# A nanobody against a DUF2528 family protein

How can a binder grip a surface that is both oily and acidic? This site on a DUF2528 family protein from Bacteroidota mixed hydrophobic side chains with glutamates and backbone groups. Covering the first sheds water favorably, while covering the others has a cost unless they find new polar partners.

The target sequence: MKKKYELQYGVFEASATFIIDTSKFTNELAQSVLEFFTWDYDKEADPIDEAVKKYALKAIVLASFEHYDYLQGVINEFEEIEGFAPVDGSYGITLLKVDRIEIEDSQLSIISKQDI

The starting nanobody: QVQLQESGGGLVQAGGSLRLSCAASGGISLIGYMGWFRQAPGKEREFVAASSWVGPSTYYADSVRGRFTISRDNAKNTVYLEMNSLKPEDTAVYYCAALLVLRRYPLDEGRYSFWGQGTQVTVSS

A model of the two together, with the target as the first chain:
Amino acid sequence: MKKKYELQYGVFEASATFIIDTSKFTNELAQSVLEFFTWDYDKEADPIDEAVKKYALKAIVLASFEHYDYLQGVINEFEEIEGFAPVDGSYGITLLKVDRIEIEDSQLSIISKQDI
Amino acid sequence: QVQLQESGGGLVQAGGSLRLSCAASGGISLIGYMGWFRQAPGKEREFVAASSWVGPSTYYADSVRGRFTISRDNAKNTVYLEMNSLKPEDTAVYYCAALLVLRRYPLDEGRYSFWGQGTQVTVSS
């Protein structure tokens, strides 16, 4: 009934961890999340898996780029934004952890430079 | 799809009380808020009260605060509006509505996706 999802973005660039209680975070709710936006998703895949991917992307964006650099701040923002149910477990999805992307100029490389 | 059925309307003397009920069926996992709205003849429909489906939040229009109480019984998938100290200006058709969990702004009529058929409340002087 409950499943722990650990999601990784890229090669260790970011991650999010969720607990899913499928008795509350139902296929019907997951499908409505996927249909709220005009996003691409695998219509042949488990809709819960696909929806959790959308949640993980949003959590990582919030933690990385929108000044929500602590877990509770990310959780609170899900209550303010449309397109997602709260992530406090009340609808069967609980955000346990998010590891942000660190953006630094030291990680840039010039891969091409050409006169034009 | 969420389906909503109101009951409990009727005729009551000013100063009296009524309790409205709204039973929800289908799509229960989709409900974020339950709201009550009302429309008097010749007027625009207006917000009355709302309750979060699973959390503690409640909201009331200023005109009913202190007189009306919204509550819920999630075991019965039902929300209630207890109306006390009723006034003739409370006369209206009362509508139950459901706001999807993916939506916000429970005071905003335009965001509600599912509506009941309405129940008449008439308060006589």

Every structure and every shift in binding described here was computed, and none was measured. Residues are numbered sequentially along each chain, without antibody numbering.

At the outset, the nanobody's CDR1 lay along target T26, E28 and L29, and CDR2 touched target Y91. CDR3 reached a hydrophobic patch around target F36 and the acidic stretch from E79 to E82. Each new design added mutations to the working design, the best so far, and was compared with it.

## The hydrophobic patch and the Y91 edge

The first design, S29L + L102P, scored far below the starting nanobody. Binder S29 had hydrogen-bonded to target T26. Binder L102 had nestled against target S32, V33, F36, G83 and F84, with a backbone hydrogen bond to G83. Now no reliable pose emerged. Leucine lacks serine's hydroxyl and proline lacks a backbone NH, so either mutation could have been responsible.

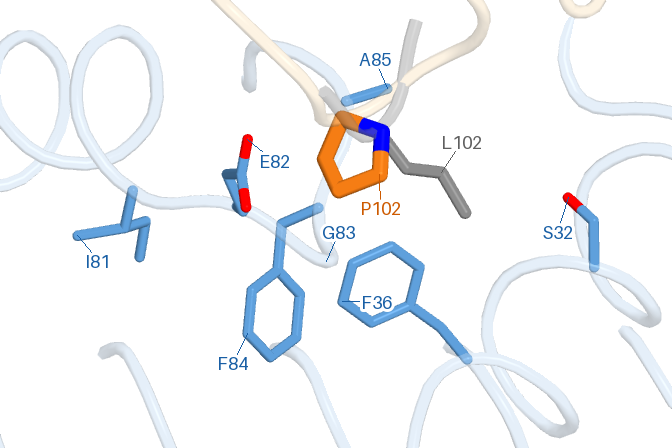
L102P laid onto the earlier pose near target S32, F36 and G83, with the old side chain gray, the new one orange and target residues blue. Dashes in these pictures mark polar contacts in a single prediction; the text follows the consensus of the predictions, so the two can differ.

W53F, in CDR2, scored level with the working design and was not kept. Both rings only grazed target Y91, which suggested that tryptophan's extra size contributed little.

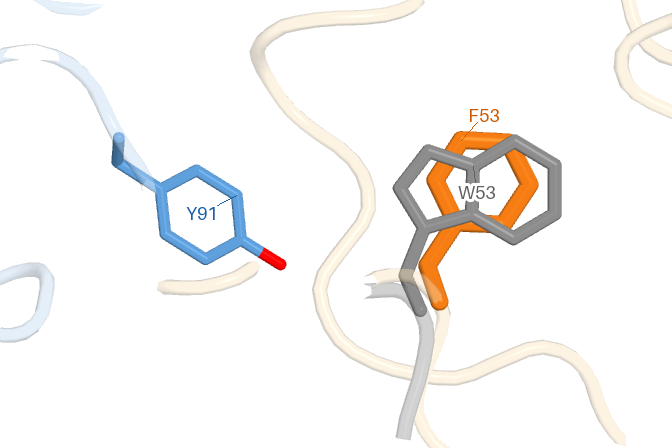
W53F beside target Y91.

With G32S, in CDR1, the design fell far below. The glycine had only brushed target Y91, yet the serine variant had no dependable placement. So faint a contact did not explain this, though the loop may have needed glycine's flexibility or small size.

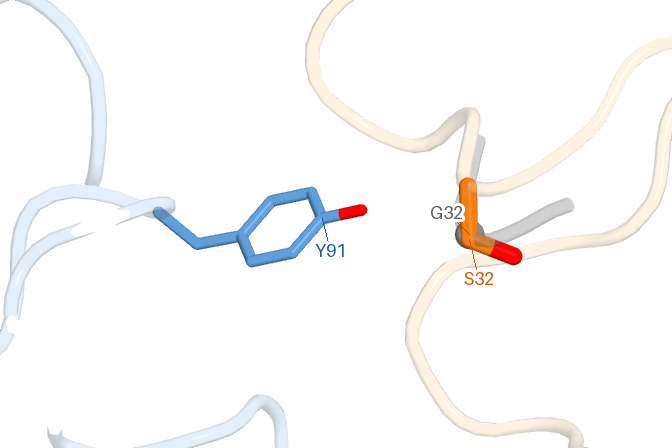
G32S beside target Y91.

L102Y + R111N also scored far below, with no convincing complex. One mutation put a large, polar-tipped ring into the hydrophobic patch, and the other removed the charge behind binder R111's salt bridge to target E82. Their effects could not be separated.

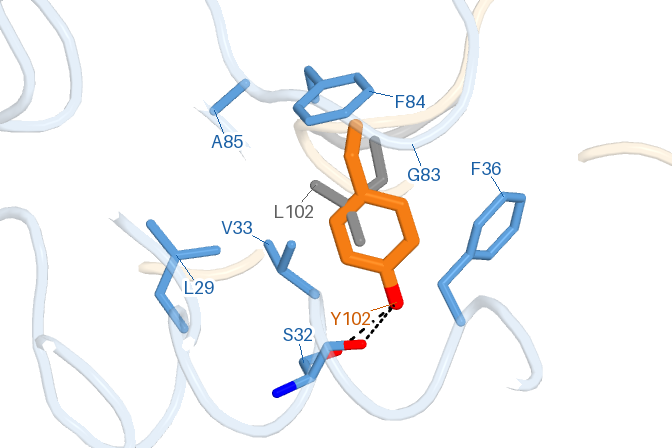
L102Y near target S32, V33, F36 and F84.

L102A, made alone, scored below the working design. Alanine kept the backbone hydrogen bond and the contact with target G83, but no longer reached S32, V33, F36 or F84. Here the side chain's role was isolated: leucine apparently added predicted binding by filling space that a methyl group left empty.

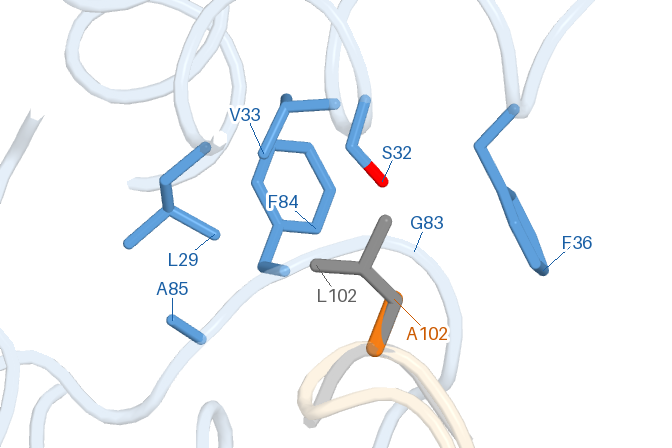
L102A near target V33, F36, G83 and F84.

## The acidic stretch

R104Y put the design far below the working one. Binder R104 had lain along target E79 through E82, hydrogen-bonding to the backbone of F78, E79, I81 and F84, while its own backbone bonded to E82. With tyrosine, the binding mode became uncertain. A lone hydroxyl probably could not replace arginine's charged fan of hydrogen-bond donors where a target helix gives way to a loop.

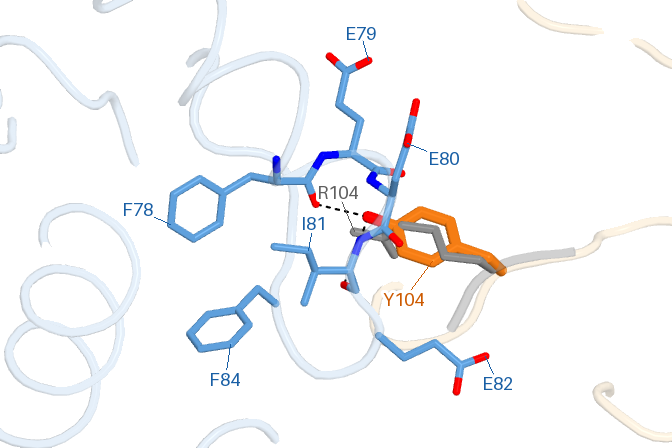
R104Y beside target F78 through E82 and F84.

Removing that side chain, in R104G, likewise scored far below and left no trustworthy pose. Since glycine adds no bulk, crowding could not explain both results. The shared loss of arginine's chemistry was the likelier cause.

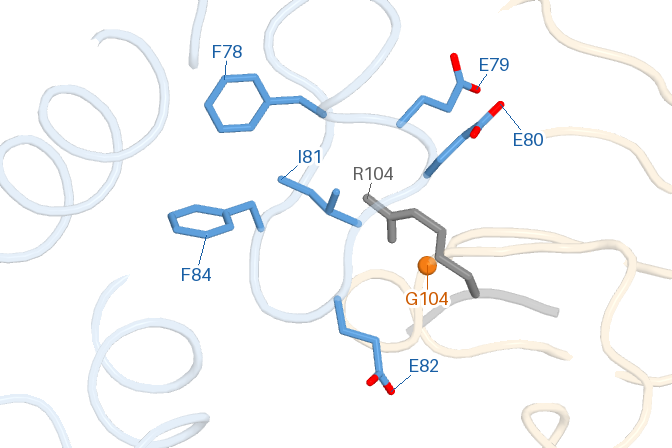
R104G beside target F78 through E82 and F84.

## Along CDR1 and the flank of CDR3

The V101L design landed far below the working design. Binder V101 had rested against target A85 and Y91, whereas the leucine variant could not be docked with confidence. Both residues are hydrophobic, so shape seemed to matter, with the longer leucine perhaps fitting poorly.

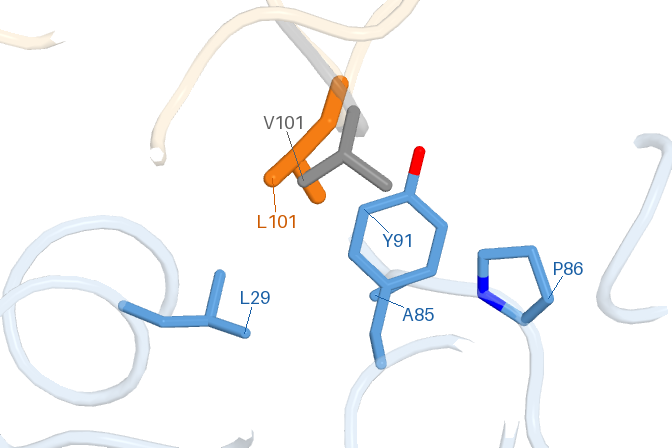
V101L near target L29, A85, P86 and Y91.

L30V + R111A scored above the working design and replaced it. Binder V30 leaned on target E28 and L29 just as leucine had, while A111 gave up the salt bridge to E82 and made no lasting contact. That bridge was evidently dispensable here, perhaps because binder R103 also paired with E82. The contacts did not explain the gain, and neither mutation could be credited alone.

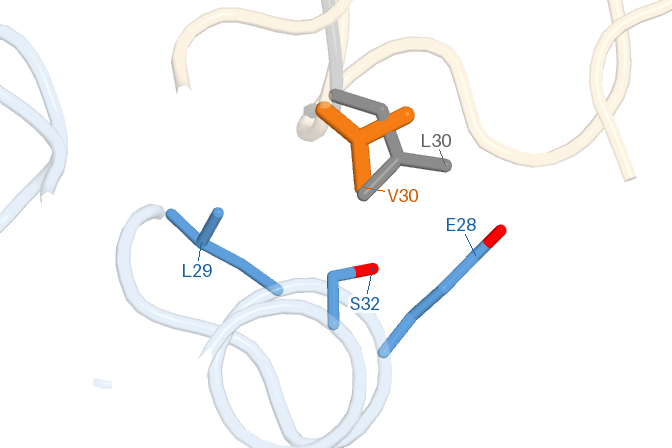
L30V near target E28, L29 and S32.

On this new background, G27Q + V101T scored far below, and no clear pose was found. Binder G27 had only skimmed target E28, but glutamine could have restricted the loop. Threonine kept valine's shape at 101 while bringing a hydroxyl to the spot beside target A85 and Y91. Either was a plausible cause.

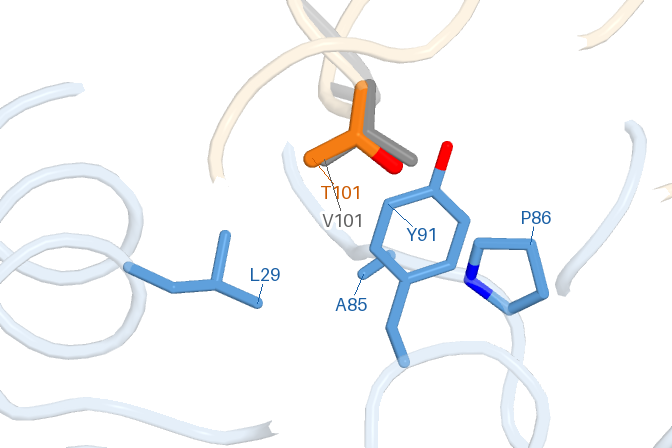
V101T near target L29, A85, P86 and Y91.

## CDR2 and the tip of CDR3

V54S + R104I came in below the working design. Binder S54 still touched target Y91, as valine had. Binder I104 lay against target E80, I81 and E82 and retained the backbone bond to E82, but arginine's side-chain hydrogen bonds and the E79 contact were gone. Those losses plausibly mattered, although the serine may have contributed.

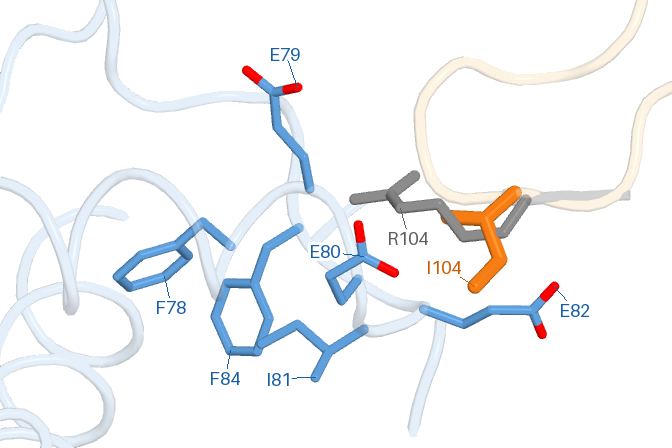
R104I beside target F78 through E82 and F84.

V54E + Y105W scored below it as well. Binder E54 stayed against target Y91, and W105 grazed target E82 as tyrosine had, so the contacts offered no explanation. Added negative charge near an acidic target was one possibility, and the bulkier ring another.

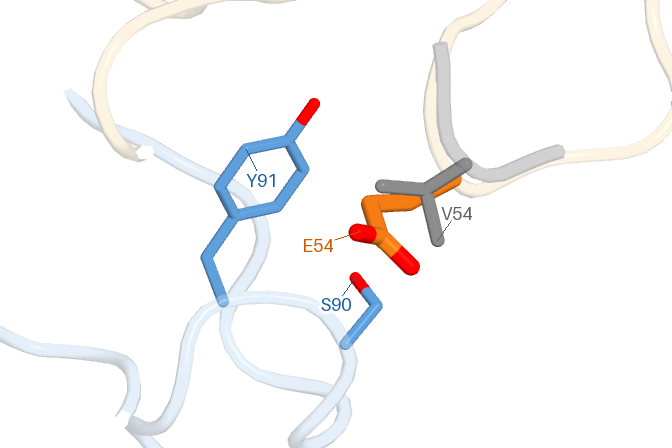
V54E near target S90 and Y91.

R104W dropped the design far below, without a credible pose. Tryptophan has a ring NH, but neither the positive charge nor the spread of donors that arginine had offered the target backbone. This fitted every earlier replacement at the position.

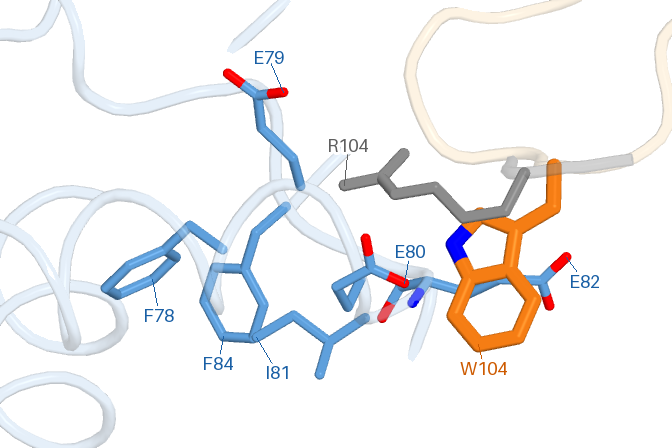
R104W beside target F78 through E82 and F84.

## The periphery and the loop contacts

S57K, in CDR2, scored on a par with the working design and was set aside. Neither serine nor lysine engaged the target steadily, so a positive charge here seemed to find no partner.

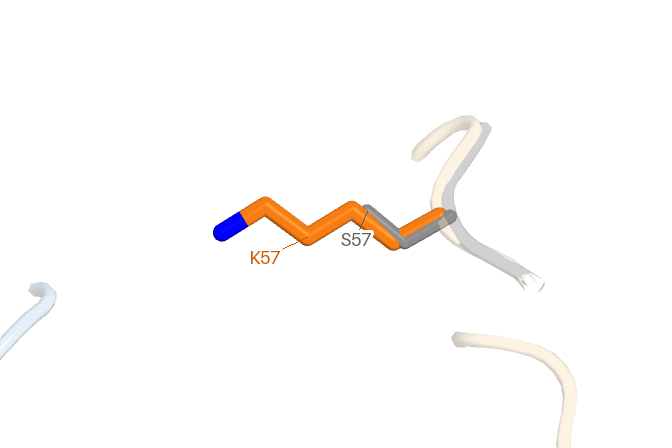
S57K, with no target residue close enough to draw.

L100S, in CDR3, lifted the design above the working one and was carried forward. Neither side chain made a persistent target contact, leaving the gain unexplained by the interface. Serine may have helped CDR3 settle into the shape that presented the neighboring V101 and L102.

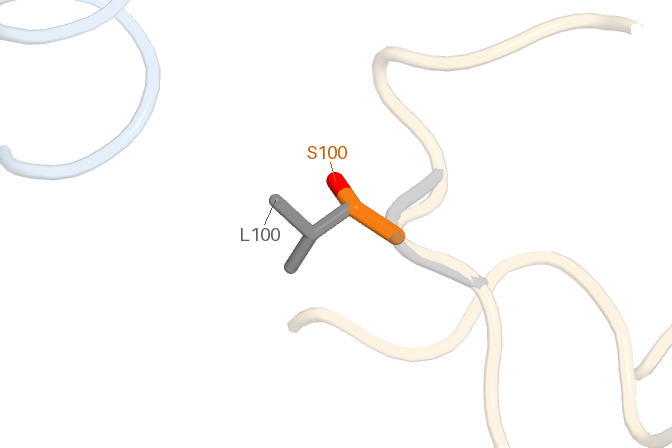
L100S, with no target residue close enough to draw.

I31L + L102F scored far below this updated design, and the complex could not be modelled confidently. Binder I31 had bonded to target Y91 through its backbone, which leucine could do in principle, though different branching might shift the loop. Phenylalanine may have been too bulky for the patch that L102 filled. The pairing left the cause open.

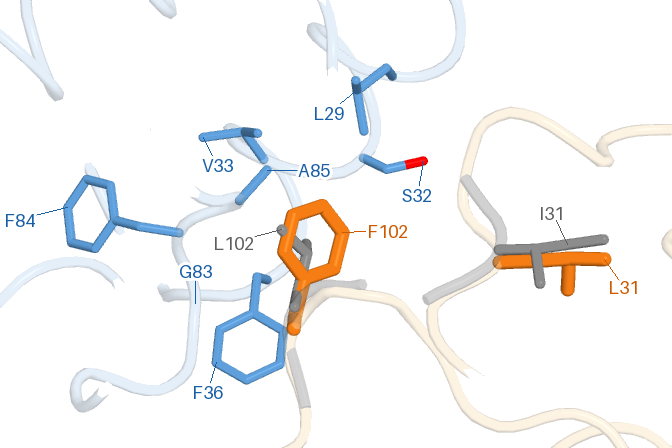
L102F and I31L, with target L29, S32, V33, F36, G83, F84 and A85 drawn.

## What the site asked of a binder

The best design overall carried L30V + L100S + R111A. It scored far above the start, with a moderately confident predicted interface. It kept the original contacts apart from R111's salt bridge, and binder S29 and Y105 now also packed against target T26 and E82, respectively.

The final sequence: QVQLQESGGGLVQAGGSLRLSCAASGGISVIGYMGWFRQAPGKEREFVAASSWVGPSTYYADSVRGRFTISRDNAKNTVYLEMNSLKPEDTAVYYCAALSVLRRYPLDEGAYSFWGQGTQVTVSS

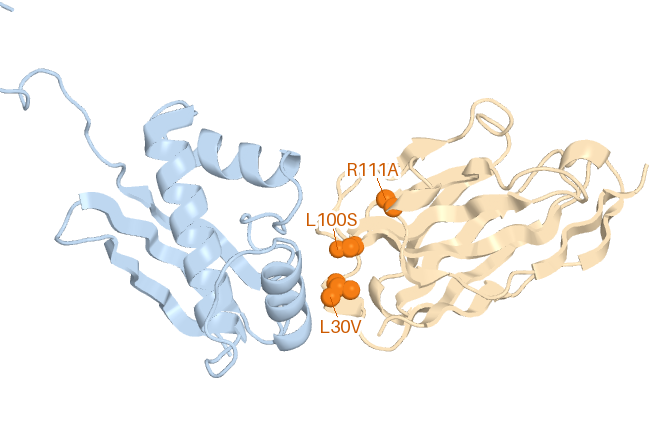
The whole final complex, with the target pale blue, the binder pale orange and side chains that differ from the start as orange spheres.

The predictions favored an interface carried by CDR3: a compact valine at binder 101 against target A85 and Y91, a leucine at 102 filling the patch around V33, F36 and F84, and an arginine at 104 bonding to the backbone of the acidic stretch. Binder R103's salt bridge to E82 persisted but was never tested. Around this core, the favored design had glycine at 32, serine at 100, and valine at 30 together with alanine at 111.

The predictions argued against replacing R104 or G32, lengthening V101, or trimming L102. Proline or aromatic rings at 102 and polar residues at 54 or 101 also fared poorly, though only in paired mutations.